# Reviewing a minibinder against a Helicobacter CheX-like protein

The starting design is a helical minibinder of 81 residues with no reliably predicted way of sitting on its target, a chemotaxis phosphatase CheX-like domain-containing protein from Helicobacter. All structures and binding effects here are computed, with none measured.

Target sequence: MLEILQEAFGQVINDTMQMELECGEAELNLGYLSNIEMIYENQSRLKVTFVCSKEFLALMALQMLGDDDPDDLTLRDLSQEIANLTVGLSKVLAIKEGISFNISTPNIFGMGEFSTKECKSLNFRVANTSCSLYLHNF

Starting design: MSEEEKKEKLKKELEQFKKDHPDLLAFAEEVVKNINDPEALKKELKRLMREFKKKYGLGQLILFKLMYLSIAELFEKKMKQ

Predicted starting complex, target first:
């Protein structure tokens, strides 16, 4: 699932920002938080938490909206959109691997700190901005 | 992808948007009629993003981008007149 999410996120960044998603070195645990659940047919769940730096979402606001001074509401909306687009595309890509799941409505928490204990992480950069995805089973 | 290839891809997408969504293009023209400065345009685009989500859902952010680019193009033409 990690590889599918990484591929999907890379495609979303290319489509929304015309930029390349690069692997980062460090976990980002403070930023705009959103999560979404992948719900499998057997009712098992995988939760994906997106931690997006303010700078990452500001770059997206500039590229998507032409907004060079986005407010908190705009950054929250974009955090929700990137989570929905990424996991939505992951659902399509996963079908090719014989994997099917339903998607919850994204939860949005605004700026906050995420506890990374017992999570698998994917860490990324777009230009000089950072974002991380965290995965855990229930 | 090179800058030239990205620019050409975006140009093709924008032309296809104008063909596929004449109602959104007409809306973009109406928005520009009522906007006379860049700061007012930025505020209106933020508001429109929220309304666009309600109408077309969360999976249509690319469509909003193409609408915003159409508005920006029309606004620039208006300011040159």
């Amino acid at each position: 699932m990690l590889e599918i999410l990484q591929e999907a996120f890379g495609q979303v960044i290319n489509d929304t920002m015309q930029m390349e998603l690069e692997c980062g070195e460090a976990e980002l645990n403070l930023g705009y938080l959103s999560n979404i659940e992948m719900i499998y047919e057997n009712q098992s769940r995988l939760k994906v938490t997106f931690v997006c730096s303010k700078e990452f979402l500001a770059l997206m606001a500039l590229q998507m909206l032409g907004d060079d001074d986005p407010d908190d509401l705009t950054l929250r909306d974009l955090s929700q959109e990137i989570a929905n687009l990424t996991v939505g595309l992951s659902k399509v890509l996963a079908i090719k691997e014989g994997i099917s799941f339903n998607i919850s409505t994204p939860n949005i928490f605004g700026m906050g700190e995420f506890s990374t204990k017992e999570c698998k992480s994917l860490n990324f950069r777009v230009a000089n901005t950072s974002c991380s995805l965290y995965l855990h089973n229930f | 992808m090179s800058e030239e290839e990205k620019k050409e891809k975006l140009k093709k997408e924008l032309e296809q948007f104008k063909k596929d969504h004449p109602d959104l293009l007409a809306f973009a023209e109406e928005v520009v009629k009522n906007i006379n400065d860049p700061e007012a345009l930025k505020k209106e685009l933020k508001r429109l993003m929220r309304e666009f989500k309600k109408k077309y859902g969360l999976g249509q952010l690319i469509l909003f981008k193409l609408m915003y680019l159409s508005i920006a193009e029309l606004f620039e033409k208006k300011m040159k007149q």

Each mutant is compared with the baseline, the best design up to that point. Edited residues always belong to the binder, and target residues are marked as such.

## Phenylalanine 64 to asparagine

Phe64 lies in helix 4, with no assignable partner on the target. Trading its ring for a small polar amide is expected to hurt. Placement stays uncertain, so the loss of useful hydrophobic surface is only a possible reason.

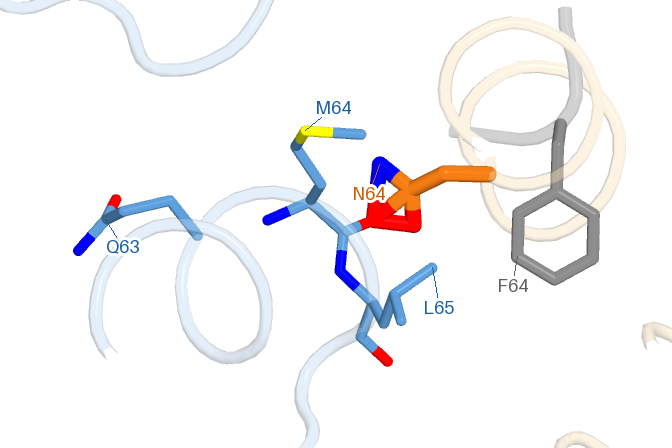
Phenylalanine 64 (gray) to asparagine (orange), with target Gln63, Met64 and Leu65 in blue. Throughout, dashed lines are the polar contacts of just the one model drawn; the text follows the consensus of the predictions, so the two can differ.

## Leucine 45 to phenylalanine

This mutant puts an aromatic ring in place of Leu45 in helix 3. The edit is expected to hurt. No dependable interface emerges to explain why.

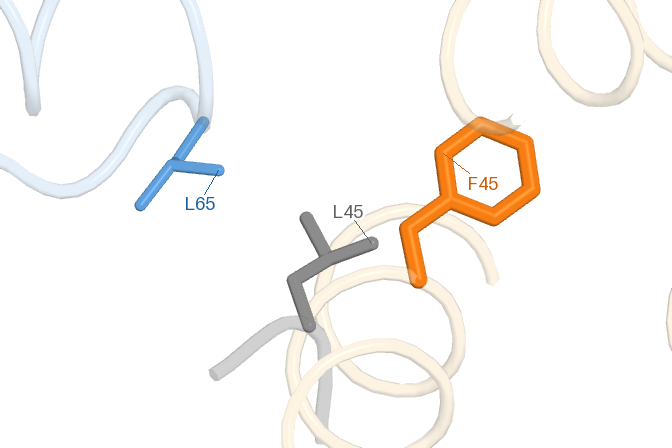
Leucine 45 to phenylalanine, with target Leu65.

## Lysine 53 to leucine, glycine 59 to threonine, lysine 65 to leucine and tyrosine 68 to alanine

These edits remove positive charges from helices 3 and 4, restrict the loop between them and strip a ring from helix 4. Together they are expected to hurt. The binder remains unplaced, and no single edit can be blamed.

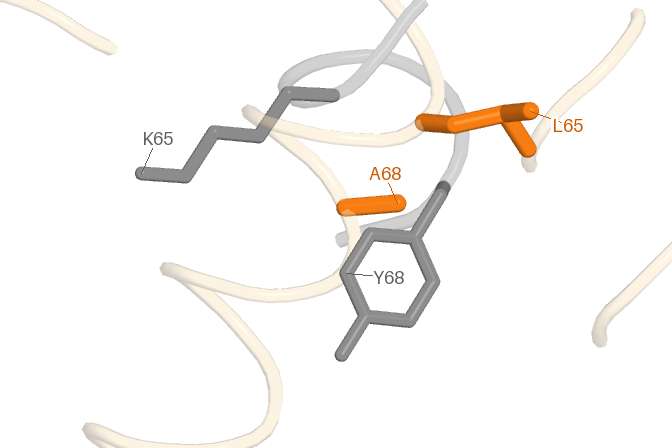
Lysine 65 to leucine and tyrosine 68 to alanine, with the old binder laid onto the new pose.

## Isoleucine 35 to threonine, lysine 46 to arginine, leucine 58 to proline and tyrosine 68 to phenylalanine

Ile35 and Leu58 are hydrophobic loop residues, while the helical edits keep the charge of Lys46 and the ring of Tyr68. This combination is expected to hurt, for reasons the unsettled model cannot reveal.

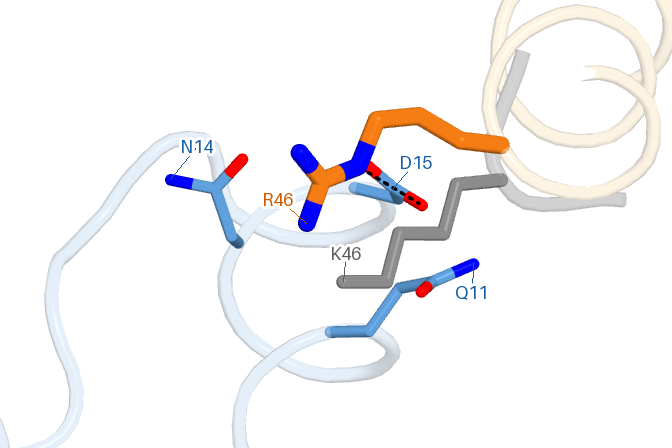
Lysine 46 to arginine, overlaid in the new pose, with target Gln11, Asn14 and Asp15.

## Tyrosine 68 to methionine

Here Tyr68 alone gives way to a flexible, nonpolar side chain. Methionine is expected to hurt. The aromatic ring may matter, though there are no trustworthy contacts to confirm it.

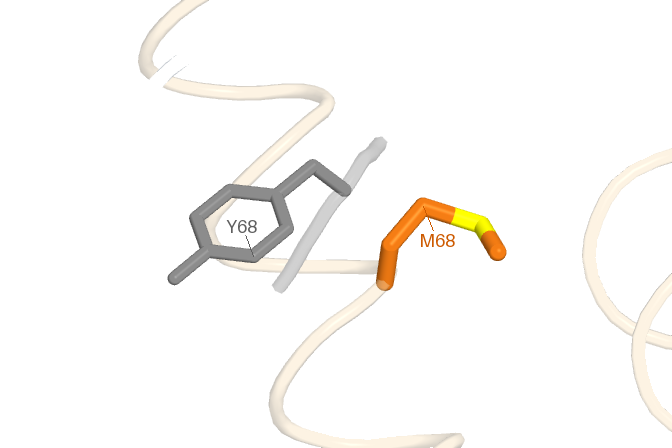
Tyrosine 68 to methionine, overlaid in the new pose.

## Lysine 65 to leucine

Lys65 in helix 4 loses its charged amine. On its own, this edit is expected to hurt. Docking remains ambiguous, but the position may need charge or hydrogen bonding.

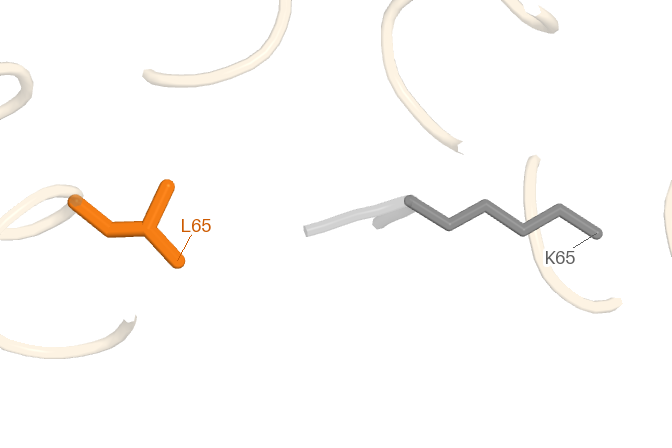
Lysine 65 to leucine, overlaid in the new pose.

## Methionine 1 to tyrosine

Met1, in the loop that opens the chain, becomes aromatic. Little difference is expected, and the baseline keeps methionine. The binder still finds no definite site.

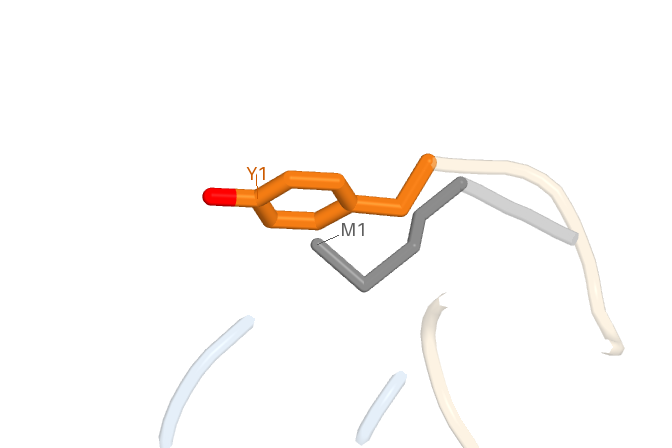
Methionine 1 to tyrosine.

## Tyrosine 68 to glutamate

An acidic side chain replaces the Tyr68 ring in helix 4. The swap is expected to hurt. Placement is again doubtful, though this result and the methionine one both fit a preference for tyrosine's broad ring.

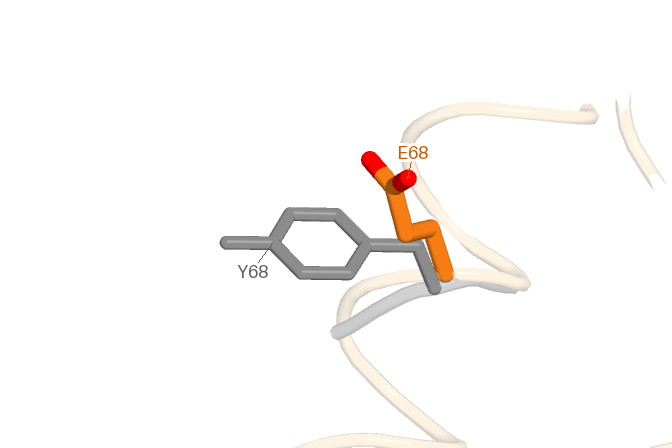
Tyrosine 68 to glutamate, overlaid in the new pose.

## Leucine 45 to tryptophan

Leu45 in helix 3 takes on the largest aromatic side chain. Tryptophan is expected to hurt, as phenylalanine is. Bulky rings may fit poorly here, but no reliable contacts support that inference.

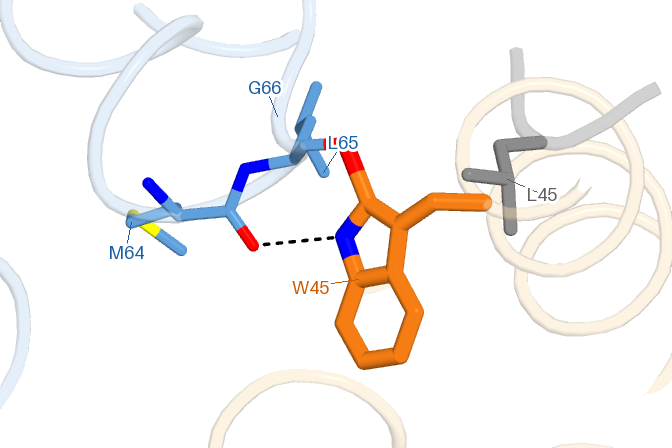
Leucine 45 to tryptophan, with target Met64, Leu65 and Gly66.

## Lysine 46 to aspartate

Lys46 in helix 3 becomes short and negative. Reversing its charge is expected to hurt. The complex stays unresolved; repulsion from the acidic target and aspartate's poor fit in helices are both plausible causes.

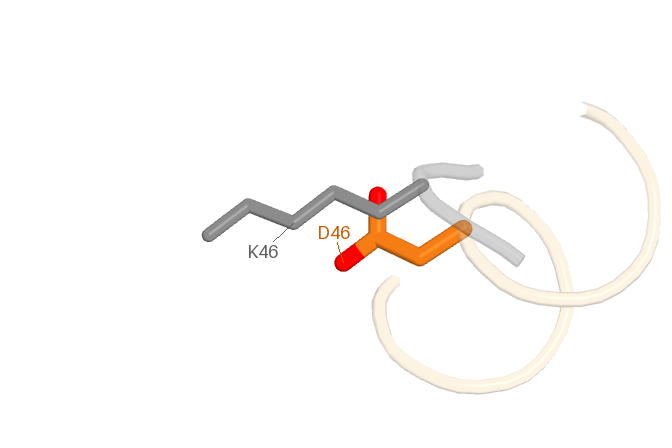
Lysine 46 to aspartate, overlaid in the new pose.

## Lysine 42 to glutamate

Lys42 sits a turn earlier on the same helix. An acid here is also expected to hurt. No clear pose appears, but glutamate suits helices, which makes charge the likelier cause.

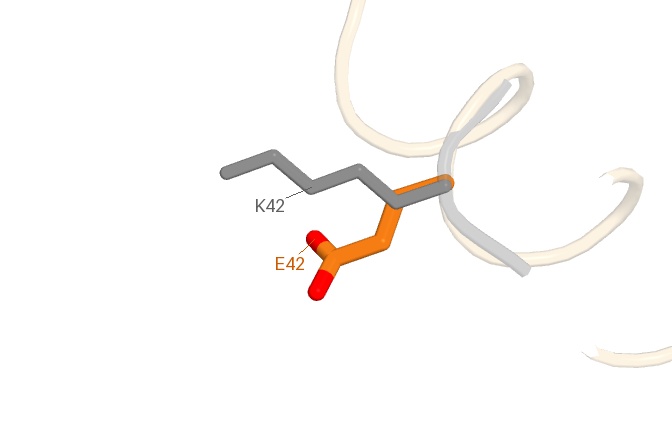
Lysine 42 to glutamate, overlaid in the new pose.

## Leucine 66 to tyrosine

Leu66 in helix 4 is exchanged for a ring bearing a hydroxyl. This edit is expected to help greatly, and the mutant becomes the baseline.

The binder now has identifiable contacts, yet Tyr66 itself makes no consistent one with the target. It may act through the packing of the binder's own helices, but the contacts do not explain the gain.

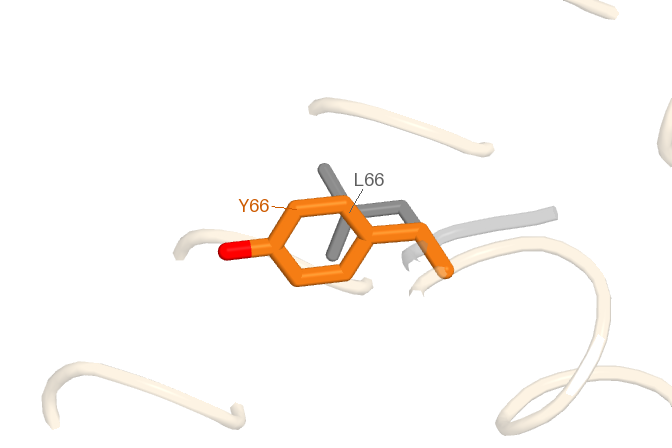
Leucine 66 to tyrosine.

## Leucine 58 to isoleucine

Leu58, in the loop before helix 4, rests against target Gln80, Glu81 and Pro106. Moving its branch point toward the backbone is expected to hurt.

Ile58 keeps target Gln80 and reaches Asn84, but leaves Glu81 and Pro106. The altered shape probably fits this patch less well in the current baseline.

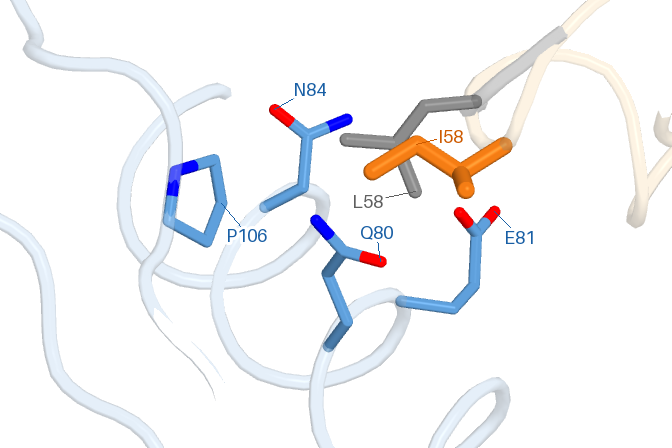
Leucine 58 to isoleucine, with target Gln80, Glu81, Asn84 and Pro106.

## Lysine 6 to asparagine, leucine 58 to isoleucine, isoleucine 62 to methionine and serine 70 to alanine

Lys6 in helix 1 forms a salt bridge with target Glu20, and Leu58 lies on target Gln80, Glu81 and Pro106. In helix 4, Ile62 touches target Thr16, while Ser70 has no lasting target partner. The set is expected to help a great deal, and all four edits enter the baseline.

Asn6 hydrogen bonds to target Asn14 and the Gln18 backbone. Nearby, binder Met1 gains a backbone hydrogen bond to target Glu20, and binder Lys9 bonds to target Asn14. Met62 spreads over target Asp15, Thr16, Met64 and Leu85, Ile58 meets target Asp77 and Gln80, and Ala70 stays without a steady contact.

A shorter amide may let helix 1 settle closer, and flexible methionine may follow the surface better, but neither is tested alone. Since Ile58 is unfavorable by itself, the other edits presumably outweigh it or change its setting.

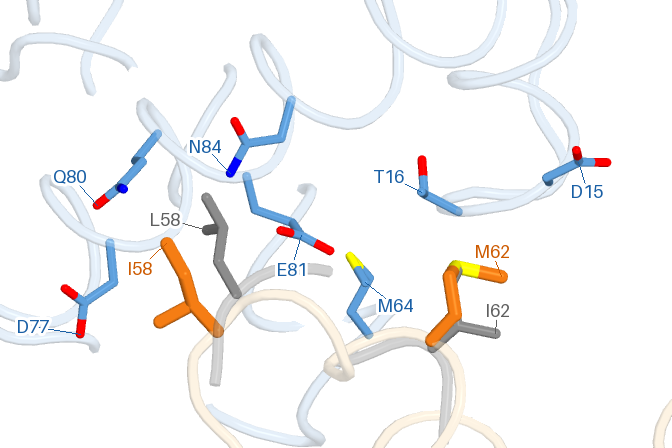
Leucine 58 to isoleucine and isoleucine 62 to methionine, with target Asp15, Thr16, Met64, Asp77 and Gln80.

## Methionine 49 to tyrosine

Met49 in helix 3 leans on target Leu65. Tyrosine there is expected to help, and it is carried forward.

Tyr49 covers the same leucine, perhaps more snugly with its rigid, flat ring. Binder Lys53 switches its salt bridge from target Asp77 to Glu81. Binder Ile58 trades target Asp77 for Asn84 and Pro106, and binder Met62 loses target Thr16. Some of the benefit may come from this wider adjustment.

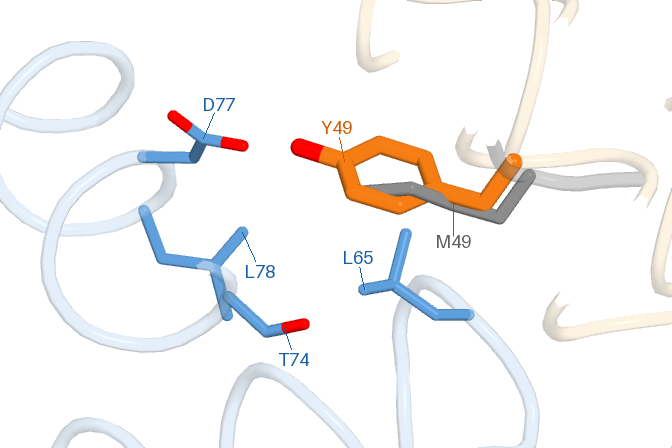
Methionine 49 to tyrosine, with target Leu65, Thr74, Asp77 and Leu78.

## Lysine 42 to tyrosine

Lys42 lies against Asp68 in an acidic target loop and forms a salt bridge with it. A neutral ring in its place is expected to hurt badly, so lysine stays.

Tyr42 only grazes target Gly66. Binder Tyr49 gains a hydrogen bond to target Asp77, and binder Lys53 and Ile58 return to that aspartate, giving up their recently gained partners. Taken with the glutamate mutant, this suggests that position 42 needs a positive charge.

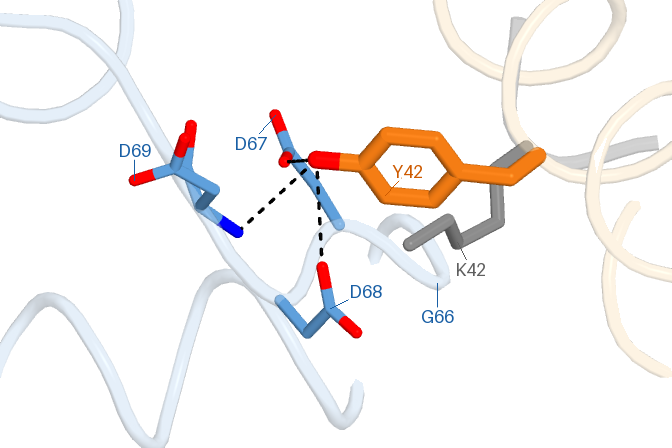
Lysine 42 to tyrosine, with target Gly66, Asp67, Asp68 and Asp69.

## Lysine 9 to tyrosine

Lys9 in helix 1 forms a salt bridge with target Asp15. Replacing it is expected to leave binding about the same, and the baseline stands.

Tyr9 brushes target Asp15 and Gln18. Binder Met62 regains target Thr16, and binder Glu13 no longer sits near the like charge of target Asp15. These shifts may offset the lost bridge.

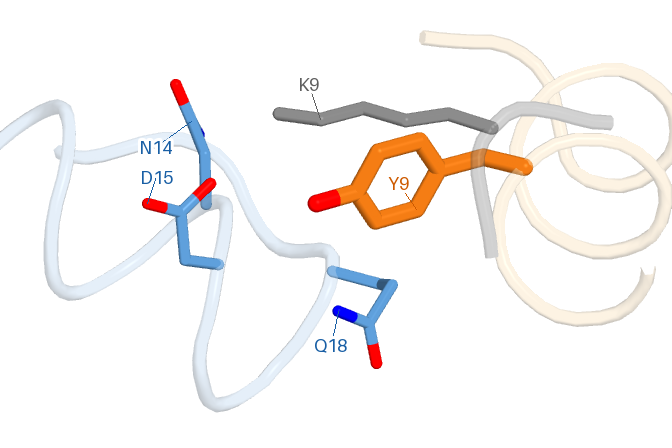
Lysine 9 to tyrosine, with target Asn14, Asp15 and Gln18.

## Arginine 50 to lysine, lysine 53 to glycine, methionine 62 to arginine and lysine 65 to histidine

Arg50 pairs with target Asp71 and touches Leu73, while Lys53 pairs with target Glu81 and lies along Asp77. Met62 contacts target Asp15. Lys65 rests on target Met64 and hydrogen bonds to target Gln18 and the backbone of Asp15 and Thr16. Changing all four is expected to hurt severely, and none is kept.

The binder loses its well-defined placement. Glycine removes a salt bridge and may loosen helix 3, and histidine lacks lysine's reach, but the individual effects cannot be separated.

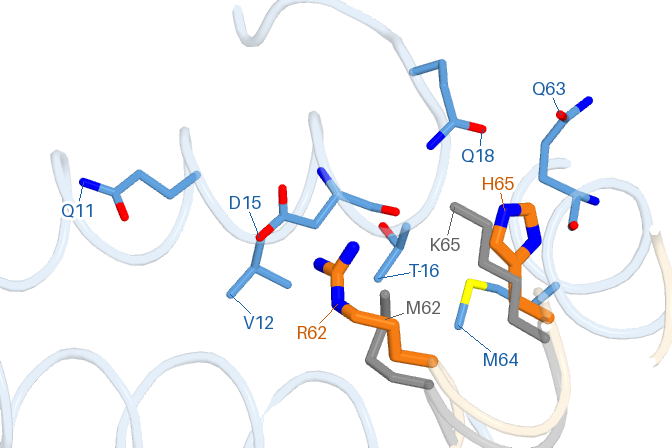
Lysine 65 to histidine and methionine 62 to arginine, laid onto the baseline's pose, with target Asp15, Thr16, Gln18 and Met64.

## The resulting design and what the target wants

The best design is the methionine 49 to tyrosine mutant, which also carries Asn6, Ile58, Met62, Tyr66 and Ala70. It has a confidently modelled interface and is predicted to bind far better than the start.

Final design: MSEEENKEKLKKELEQFKKDHPDLLAFAEEVVKNINDPEALKKELKRLYREFKKKYGIGQLMLFKYMYLAIAELFEKKMKQ

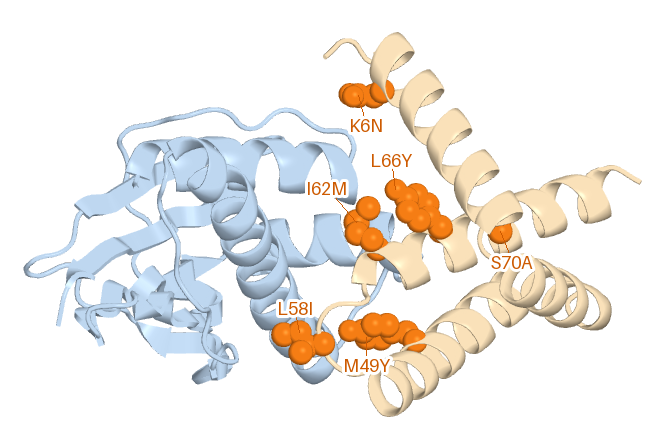
The final complex, with the target pale blue, the binder pale orange and side chains that differ from the start as orange spheres.

The predictions favor a hydrophobic center around target Met64 and Leu65, covered by binder Tyr49, Leu61, Phe64 and Tyr68. Beside it, they favor long, positive side chains along helix 3: Lys42, Lys46, Arg50 and Lys53 pair with target Asp68, Asp67, Asp71 and Glu81, respectively.

Hydrogen bond donors suit the target stretch from Asn14 to Gln18, which binder Asn6 and Lys65 engage. The binder's loop adds packing through Ile58 and a backbone hydrogen bond from Gly59 to target Glu81. Binder Tyr66 is strongly favored despite lacking steady target contact, whereas Asn6, Ile58, Met62 and Ala70 are supported only as a group.

On the binder, the predictions argue against acids at positions 42 and 46, tyrosine at 42, large rings at 45, and giving up Phe64, Lys65 or Tyr68 for the substitutes tried. They also value salt bridges unequally: the one from Lys9 appears dispensable, while the one from Lys42 appears well worth protecting.